Shaping a minibinder against an mRNA interferase

The surface this binder covers on its target, an mRNA interferase, is largely hydrophobic, with acidic side chains and exposed backbone along its edges. The binder, 78 residues long, lays three helices across it. Structures and binding changes alike come from a computational assessment of predicted interfaces, and none is measured.

Target sequence: MVKKEVQRFEIWLVQLDPTQGSEIKKTRPCVVVSPDEMAALKTAIVAPMTSKGFSYPTRVQYTFQGKKGLILLDQLRAVDKSRLIQKLGVISQNSQIKITNCLQELFAY

Starting binder: GRKISKKERKEARKEFNKMVKEYLEDAKKKNVPFTESMAKMVAATVLAFFLAGGPGGKEFEPFKKELEELAKELGVIN

Folding the sequences together gives this model.
């Protein structure tokens, strides 16, 4: 049994299941947004990353490994950590702040 | 903008309670200091962004007031 250490704001390659509708099952980069207090639990909350799409208040711009794109906070997923395949890195502090602000603005928590 | 129907509010409450229970049971089993308050905040956040991220995402700002009302009903905010 391999113990995974998953921390908030890490970028992981994640195997996403299809949601309702026509979504195709794929592996894609996601940012862990669940708080570190949740790190020992089997569930992590992730936001998919994409190079396509329109910018909205719930979509945070990122640059990672020379590529630009959007972190889709409007498509959060609760996933079992076994679906987190490989750690790719950590997002920039600027993006971390923007993610935190977006989540706080929704619920003022 | 999209509005949350009475049926959707009922389903949201049910899913919220389910997520909170699941996270707290997992934390207890693993003896992890993960509080009820944190579990509620995480569950509400996931649920609200899932609802707002339905068919467009771009409707989030007009939908934000509806989400705040739901969060108050769930006891996540004042």

At the start, the binder's first helix and the following loop cover the target from Glu37 to Thr43. The second helix runs from there to a hydrophobic patch around target Leu106 and Phe107, which the third helix also touches. Each round alters the baseline, meaning the best design so far, and substitutions are carried forward only when they improve on it.

1. If F50N is tested, it should come out far ahead of the baseline. Phe50, on the binder's second helix, has no steady contact with the target, whereas Asn50 rests against target Leu76 and hydrogen-bonds to its backbone. A small amide seems to suit this exposed main chain better than a ring that offers no such bond. F50N joins the baseline.

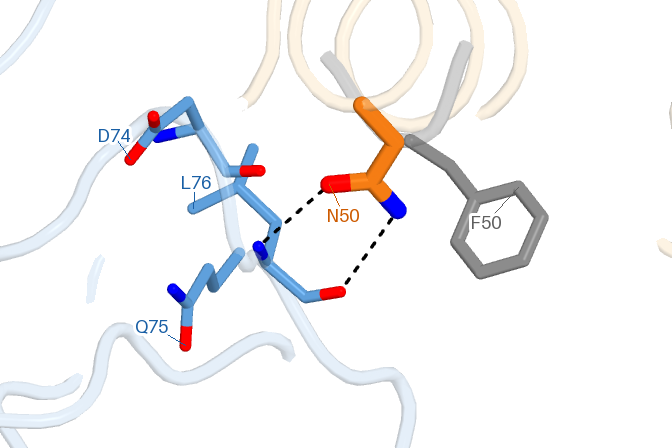
F50N beside target Asp74, Gln75 and Leu76, with the old side chain gray, the new one orange and the target's residues blue. Here and below, any dashes link polar atoms that lie close in one sampled model; some don't hold up in repeat predictions, and the text doesn't count them.

2. With F34M and G57V, predicted affinity drops sharply. In the binder's first loop, Phe34 lies against target Glu37, Met38 and Leu41. Methionine lets go of Glu37, and binder Val32 leaves target Ala40. On the third helix, Val57 only grazes target Tyr56 and Pro57, as glycine does. Either the missing ring or the branched valine could be responsible.

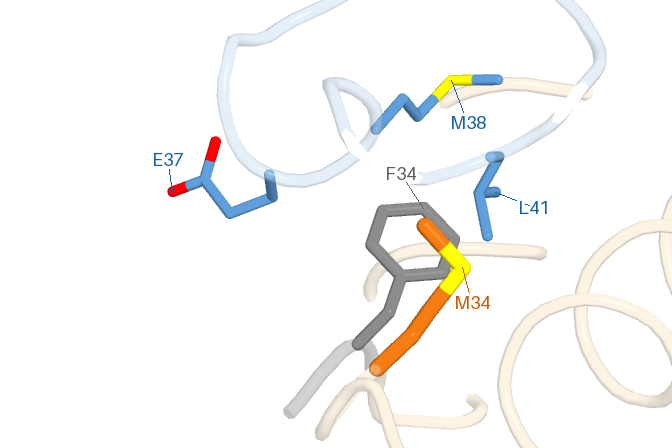
F34M beside target Glu37, Met38 and Leu41.

3. The computed effect of T45L with G54W is greatly reduced engagement. In the baseline, Thr45 on the second helix touches target Phe107, and the backbone of loop residue Gly54 hydrogen-bonds to target Asp74. The variant cannot be placed reliably, so its contacts are unknown. Both substitutions add bulk, making crowding at either site plausible.

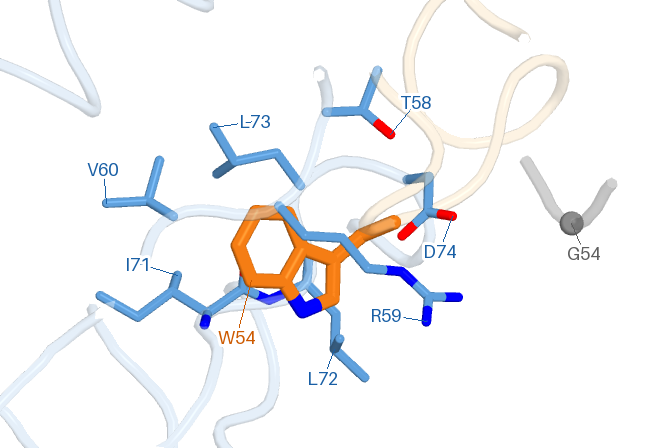
G54W laid onto the baseline pose, near target Thr58, Leu73 and Asp74.

4. Modeling suggests that with A44T the binder keeps about the same affinity. Alanine and threonine both touch target Phe107 from the second helix, so the added hydroxyl and methyl groups apparently fit without finding a new partner. The baseline retains Ala44.

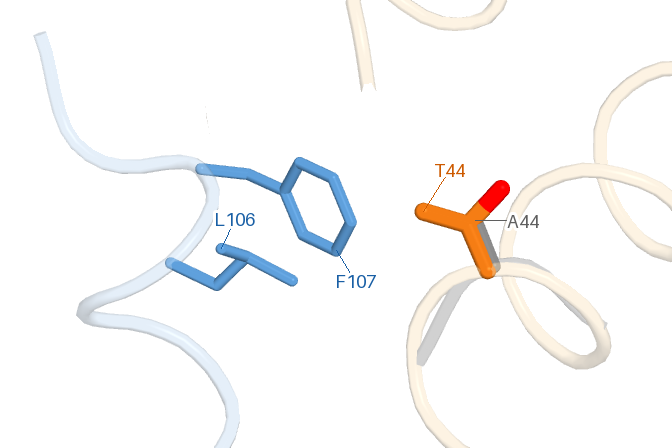
A44T beside target Leu106 and Phe107.

5. The K64N variant's engagement is predicted to fade severely. Lys64, on the third helix, lies against target Glu105 and forms a salt bridge with it. No dependable pose emerges for the variant. Asparagine is shorter and uncharged, and probably supplies neither the reach nor the attraction that this acidic edge favors.

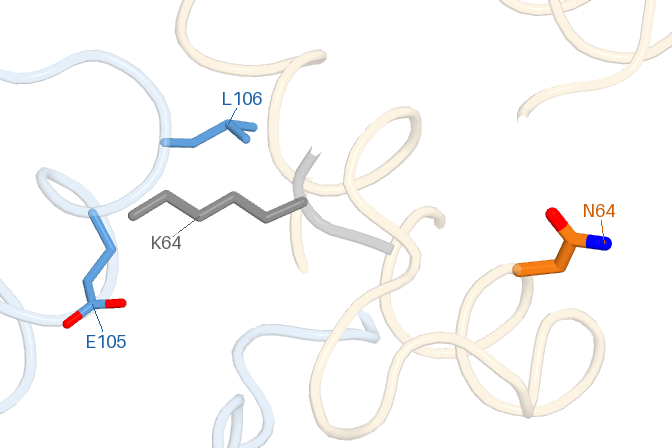
K64N laid onto the baseline pose, near target Glu105 and Leu106.

6. If V42T and F49A are tested together, they should fall behind the baseline. Both sit on the second helix. Phe49 nestles among target Thr58, Leu73, Cys102, Leu103 and Leu106, while alanine touches only Leu76. Thr42 keeps valine's contacts with target Met38 and Ile45 but loses Pro35. Emptying the hydrophobic pocket looks like the greater cost, though this pair cannot establish that.

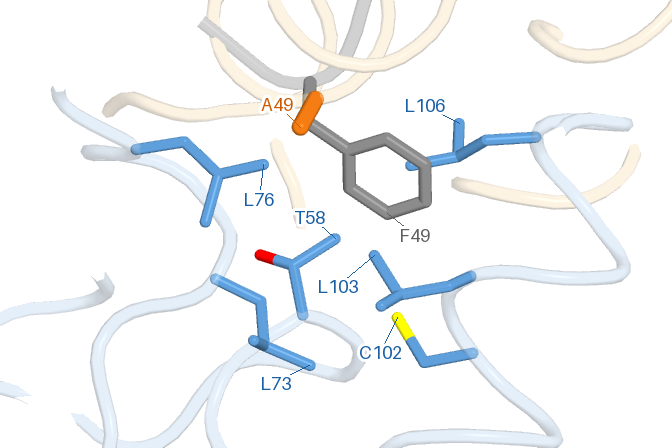
F49A among target Thr58, Leu73, Leu76, Cys102, Leu103 and Leu106.

7. With M41F, affinity is expected to decrease steeply. Both side chains contact target Phe107 from the second helix, so the local contacts do not explain the result. Elsewhere, binder Lys64 loses its packing and salt bridge with target Glu105. The rigid ring may shift how the helices sit, where flexible methionine can adapt.

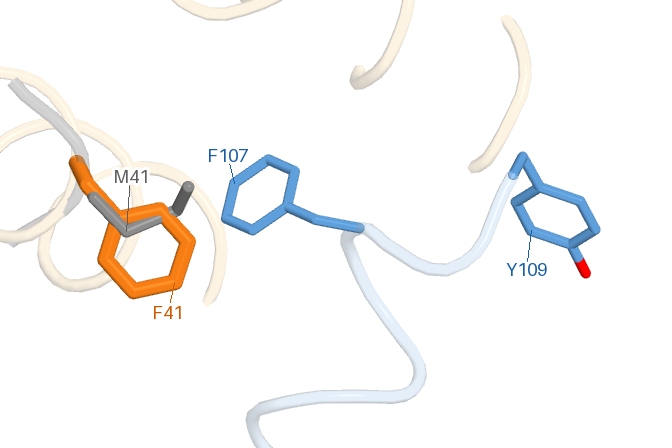
M41F beside target Phe107 and Tyr109.

8. The modeled effect of E22D with F34D is far weaker engagement. Glu22, on the first helix, only brushes target Lys42 and Thr43, while Phe34 covers Glu37, Met38 and Leu41. The variant has no trustworthy pose. Asp34 would remove a hydrophobic surface and put negative charge near target Glu37, a reasonable explanation, although E22D may contribute.

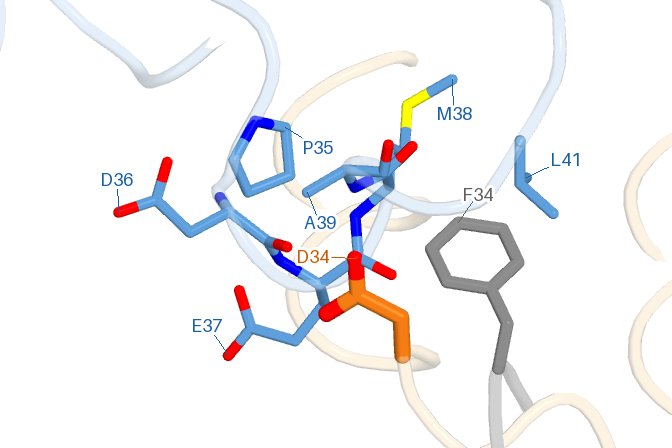
F34D laid onto the baseline pose, near target Glu37, Met38 and Leu41.

9. Modeling suggests that with L67Y the binder loses much of its affinity. Leu67, on the third helix, meets target Leu106, and with tyrosine there the complex has no convincing arrangement. The longer ring and its polar hydroxyl may not fit a space suited to leucine.

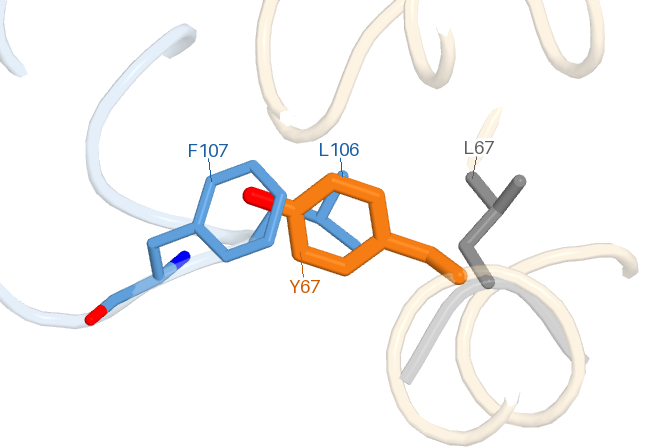
L67Y laid onto the baseline pose, near target Leu106 and Phe107.

10. The K30L variant's predicted engagement weakens. Lys30, on the first helix, hydrogen-bonds to the backbone of target Ala40. Leucine has no side-chain donor and leans on target Leu41 instead. Binder Asp26 also gains contact with target Lys42, but the extra packing apparently fails to repay the lost bond.

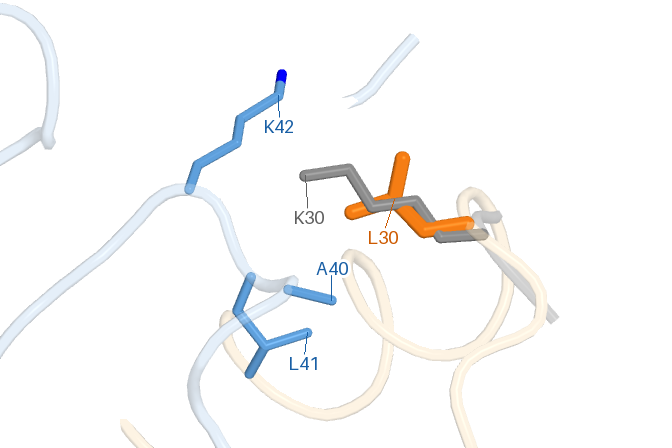
K30L beside target Ala40, Leu41 and Lys42.

11. If D26A is tested, it should finish far behind the baseline. Asp26, on the first helix, sits against target Leu41 and hydrogen-bonds to the backbone of Lys42. The alanine variant cannot be positioned with confidence. A methyl group cannot accept that bond, which suggests that the carboxylate helps fix this helix in place.

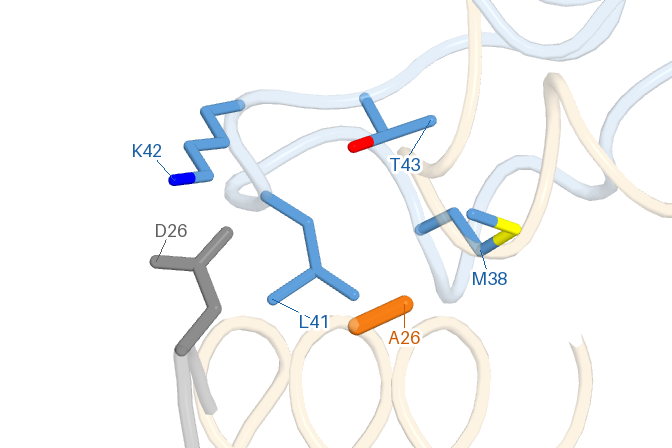
D26A laid onto the baseline pose, near target Leu41, Lys42 and Thr43.

12. In the case of D26F, computed affinity also falls heavily, again without a reliable pose. Phenylalanine offers plenty of surface for target Leu41 but cannot replace the bond to the Lys42 backbone. Since small and large nonpolar residues both fare badly, aspartate's polar chemistry seems to matter here.

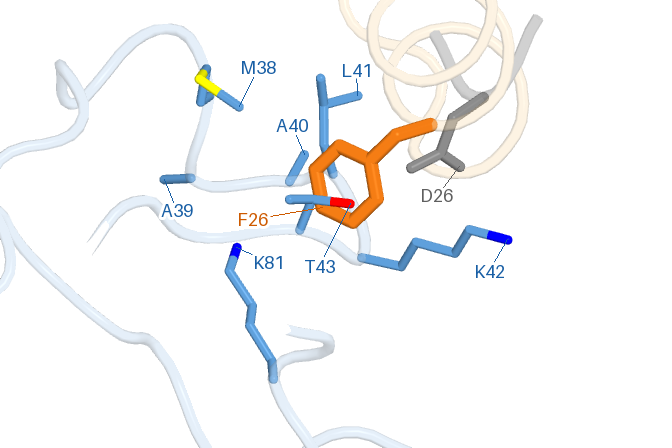
D26F laid onto the baseline pose, near target Met38, Leu41, Lys42 and Thr43.

13. The predicted effect of G57R with E68R is improved engagement. Both lie on the third helix. Glu68 hardly reaches target Leu106, but Arg68 hydrogen-bonds to the backbones of Glu105 and Leu106, a natural role for a long side chain rich in donors. Arg57 merely skims target Tyr56, which gains a backbone hydrogen bond from binder Ala52 and contact with Phe60. The pair leaves credit unassigned, and both substitutions enter the baseline.

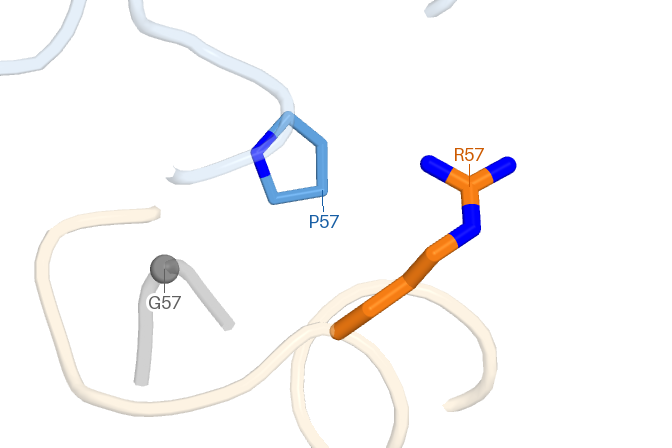
G57R near target Pro57, with the previous binder laid onto the new pose.

14. Modeling suggests that with F49A and K64Y the binder loses affinity. Ala49 keeps only target Leu76 from the pocket that phenylalanine fills. Tyr64 touches target Leu106 and Tyr109 but forfeits lysine's salt bridge to Glu105. Either loss could matter, and the outcome agrees with the earlier rounds at both positions.

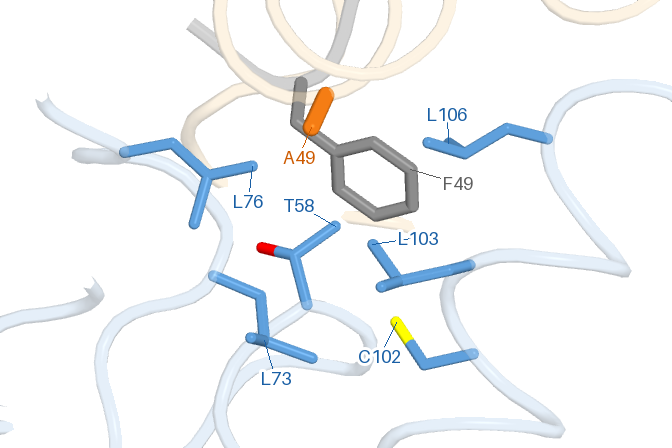
F49A with target Thr58, Leu73, Leu76, Cys102, Leu103 and Leu106 around it.

15. The R68E variant's engagement is expected to fade. Restoring glutamate removes the bonds to the target backbone at Glu105 and Leu106 and leaves no steady contact. Binder Ala52 and Phe60 also lose target Tyr56. Because Arg57 stays, this reversal isolates a benefit from Arg68, probably because it can donate hydrogen bonds to carbonyls and glutamate cannot.

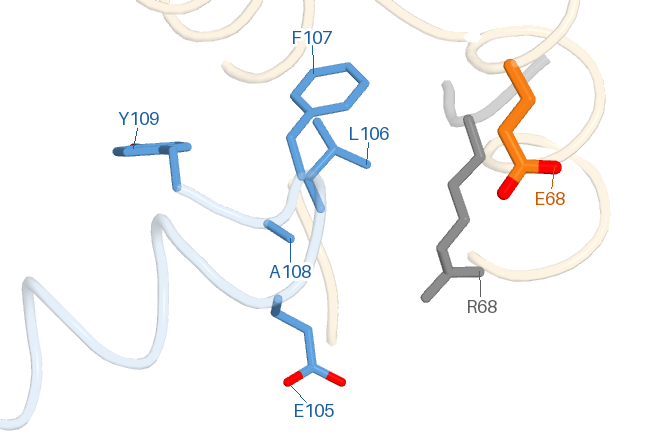
R68E beside the target stretch from Glu105 to Tyr109.

16. If A52Q is tested, it should trail the baseline by a wide margin. Ala52, on the second helix, hydrogen-bonds through its backbone to target Tyr56. Glutamine touches target Thr58 instead, and binder Phe60 also leaves Tyr56. The longer side chain may prevent the close approach that alanine allows.

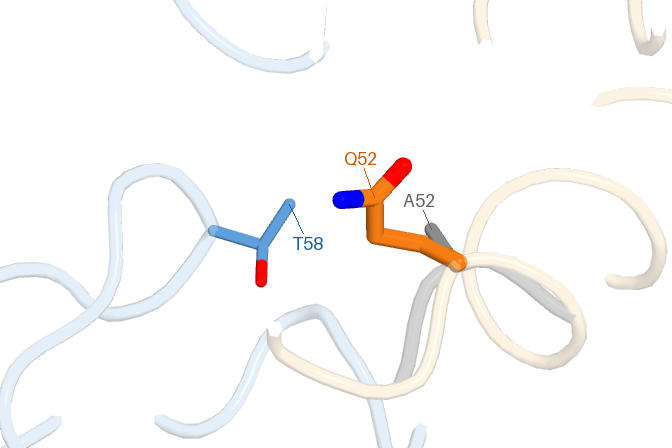
A52Q beside target Thr58.

17. With F34V, predicted affinity decreases. Valine keeps target Met38 but misses Glu37 and Leu41, and binder Val32 again parts from target Ala40. This time position 34 changes alone, supporting the inference that a broad ring spans this patch better than a smaller side chain.

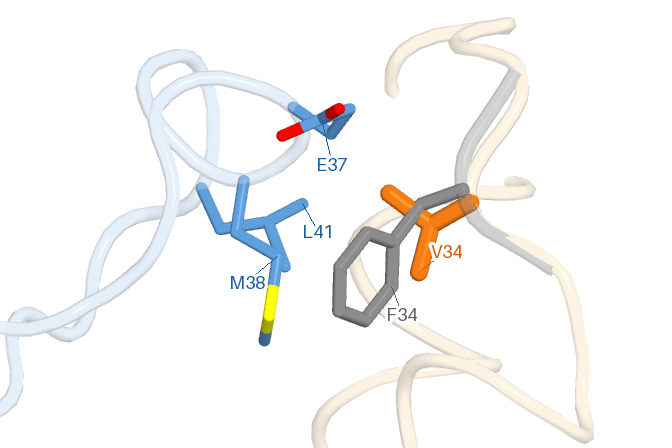
F34V beside target Glu37, Met38 and Leu41.

18. The modeled effect of P55L is much stronger engagement. Pro55, in the loop before the third helix, has no steady target contact, and leucine only brushes target Tyr56 and Pro57, too little to explain the gain. Nearby, binder Gly54 gains a backbone hydrogen bond to target Asp74 and Arg57 a salt bridge to target Glu105, while binder Ala52 and Phe60 release Tyr56. Removing proline's constraint may let the loop settle more favorably. P55L joins the baseline.

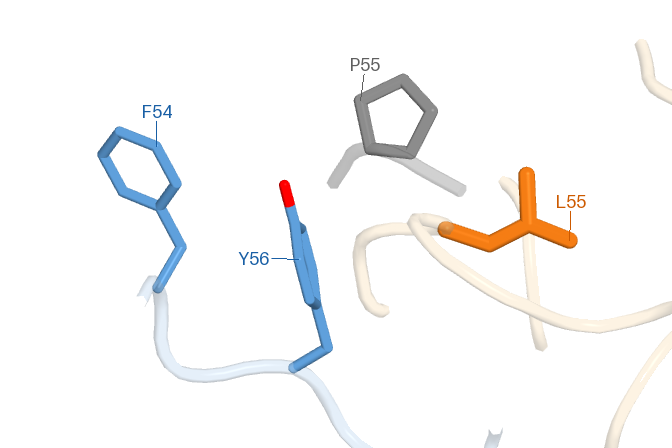
P55L beside target Phe54 and Tyr56.

19. Modeling suggests that with G56K and F60K the binder gives up affinity. Loop position 56 stays at the fringe of the interface. On the third helix, Phe60 covers target Pro57, Thr58 and Leu106, and lysine trades these for packing and a salt bridge with Glu105. Binder Arg57 and Lys64 lose their own bridges to that glutamate, and Arg68 its bond to the Glu105 backbone. Despite new hydrogen bonds elsewhere, the added charge seems to compete for a partner already taken.

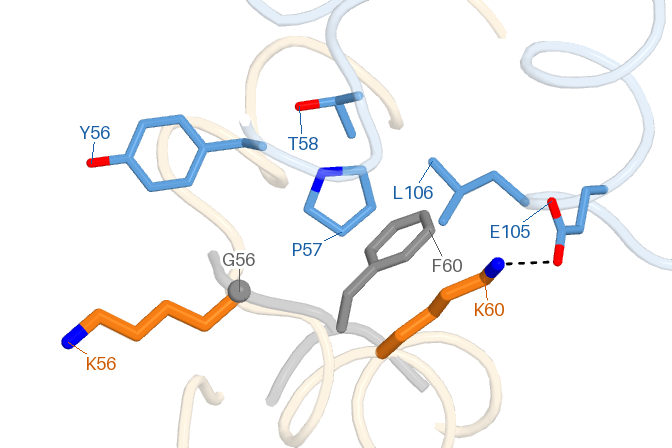
F60K and G56K near target Tyr56, Pro57, Thr58, Glu105 and Leu106.

The best design of the series is the baseline from round 18. It carries F50N, P55L, G57R and E68R, has a confidently modeled interface, and is predicted to bind far better than the start.

Final binder: GRKISKKERKEARKEFNKMVKEYLEDAKKKNVPFTESMAKMVAATVLAFNLAGGLGRKEFEPFKKELRELAKELGVIN

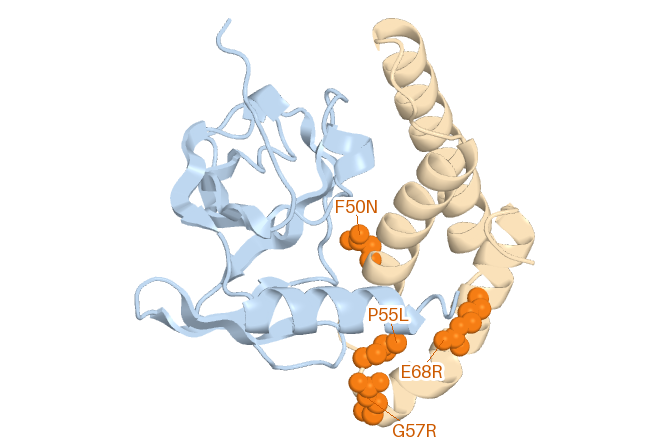
The whole final complex, with the target pale blue, the binder pale orange and the side chains changed by F50N, P55L, G57R and E68R as orange spheres.

The predictions favor a binder that covers this target's hydrophobic patches with well-fitted side chains. Binder Phe34 spans target Met38 and Leu41, Met41 meets target Phe107, and Leu67 meets target Leu106. Phenylalanine also appears preferable at binder positions 49 and 60, though these change only alongside other substitutions.

Around that core, the predictions favor polar groups that reach the target's backbone: binder Asp26 for Lys42, Lys30 for Ala40, Asn50 for Leu76, and Arg68 for Glu105 and Leu106. Binder Lys64 supplies a long, positive partner for target Glu105, as does Arg57, whose separate value is untested. The binder's second loop does better with leucine than proline at 55, and position 52 does better with alanine than glutamine.

The models disfavor shrinking the aromatic anchors or giving them a charge, exchanging backbone hydrogen bonds for nonpolar contact, and putting rings at binder positions 41 or 67, where methionine and leucine already fit.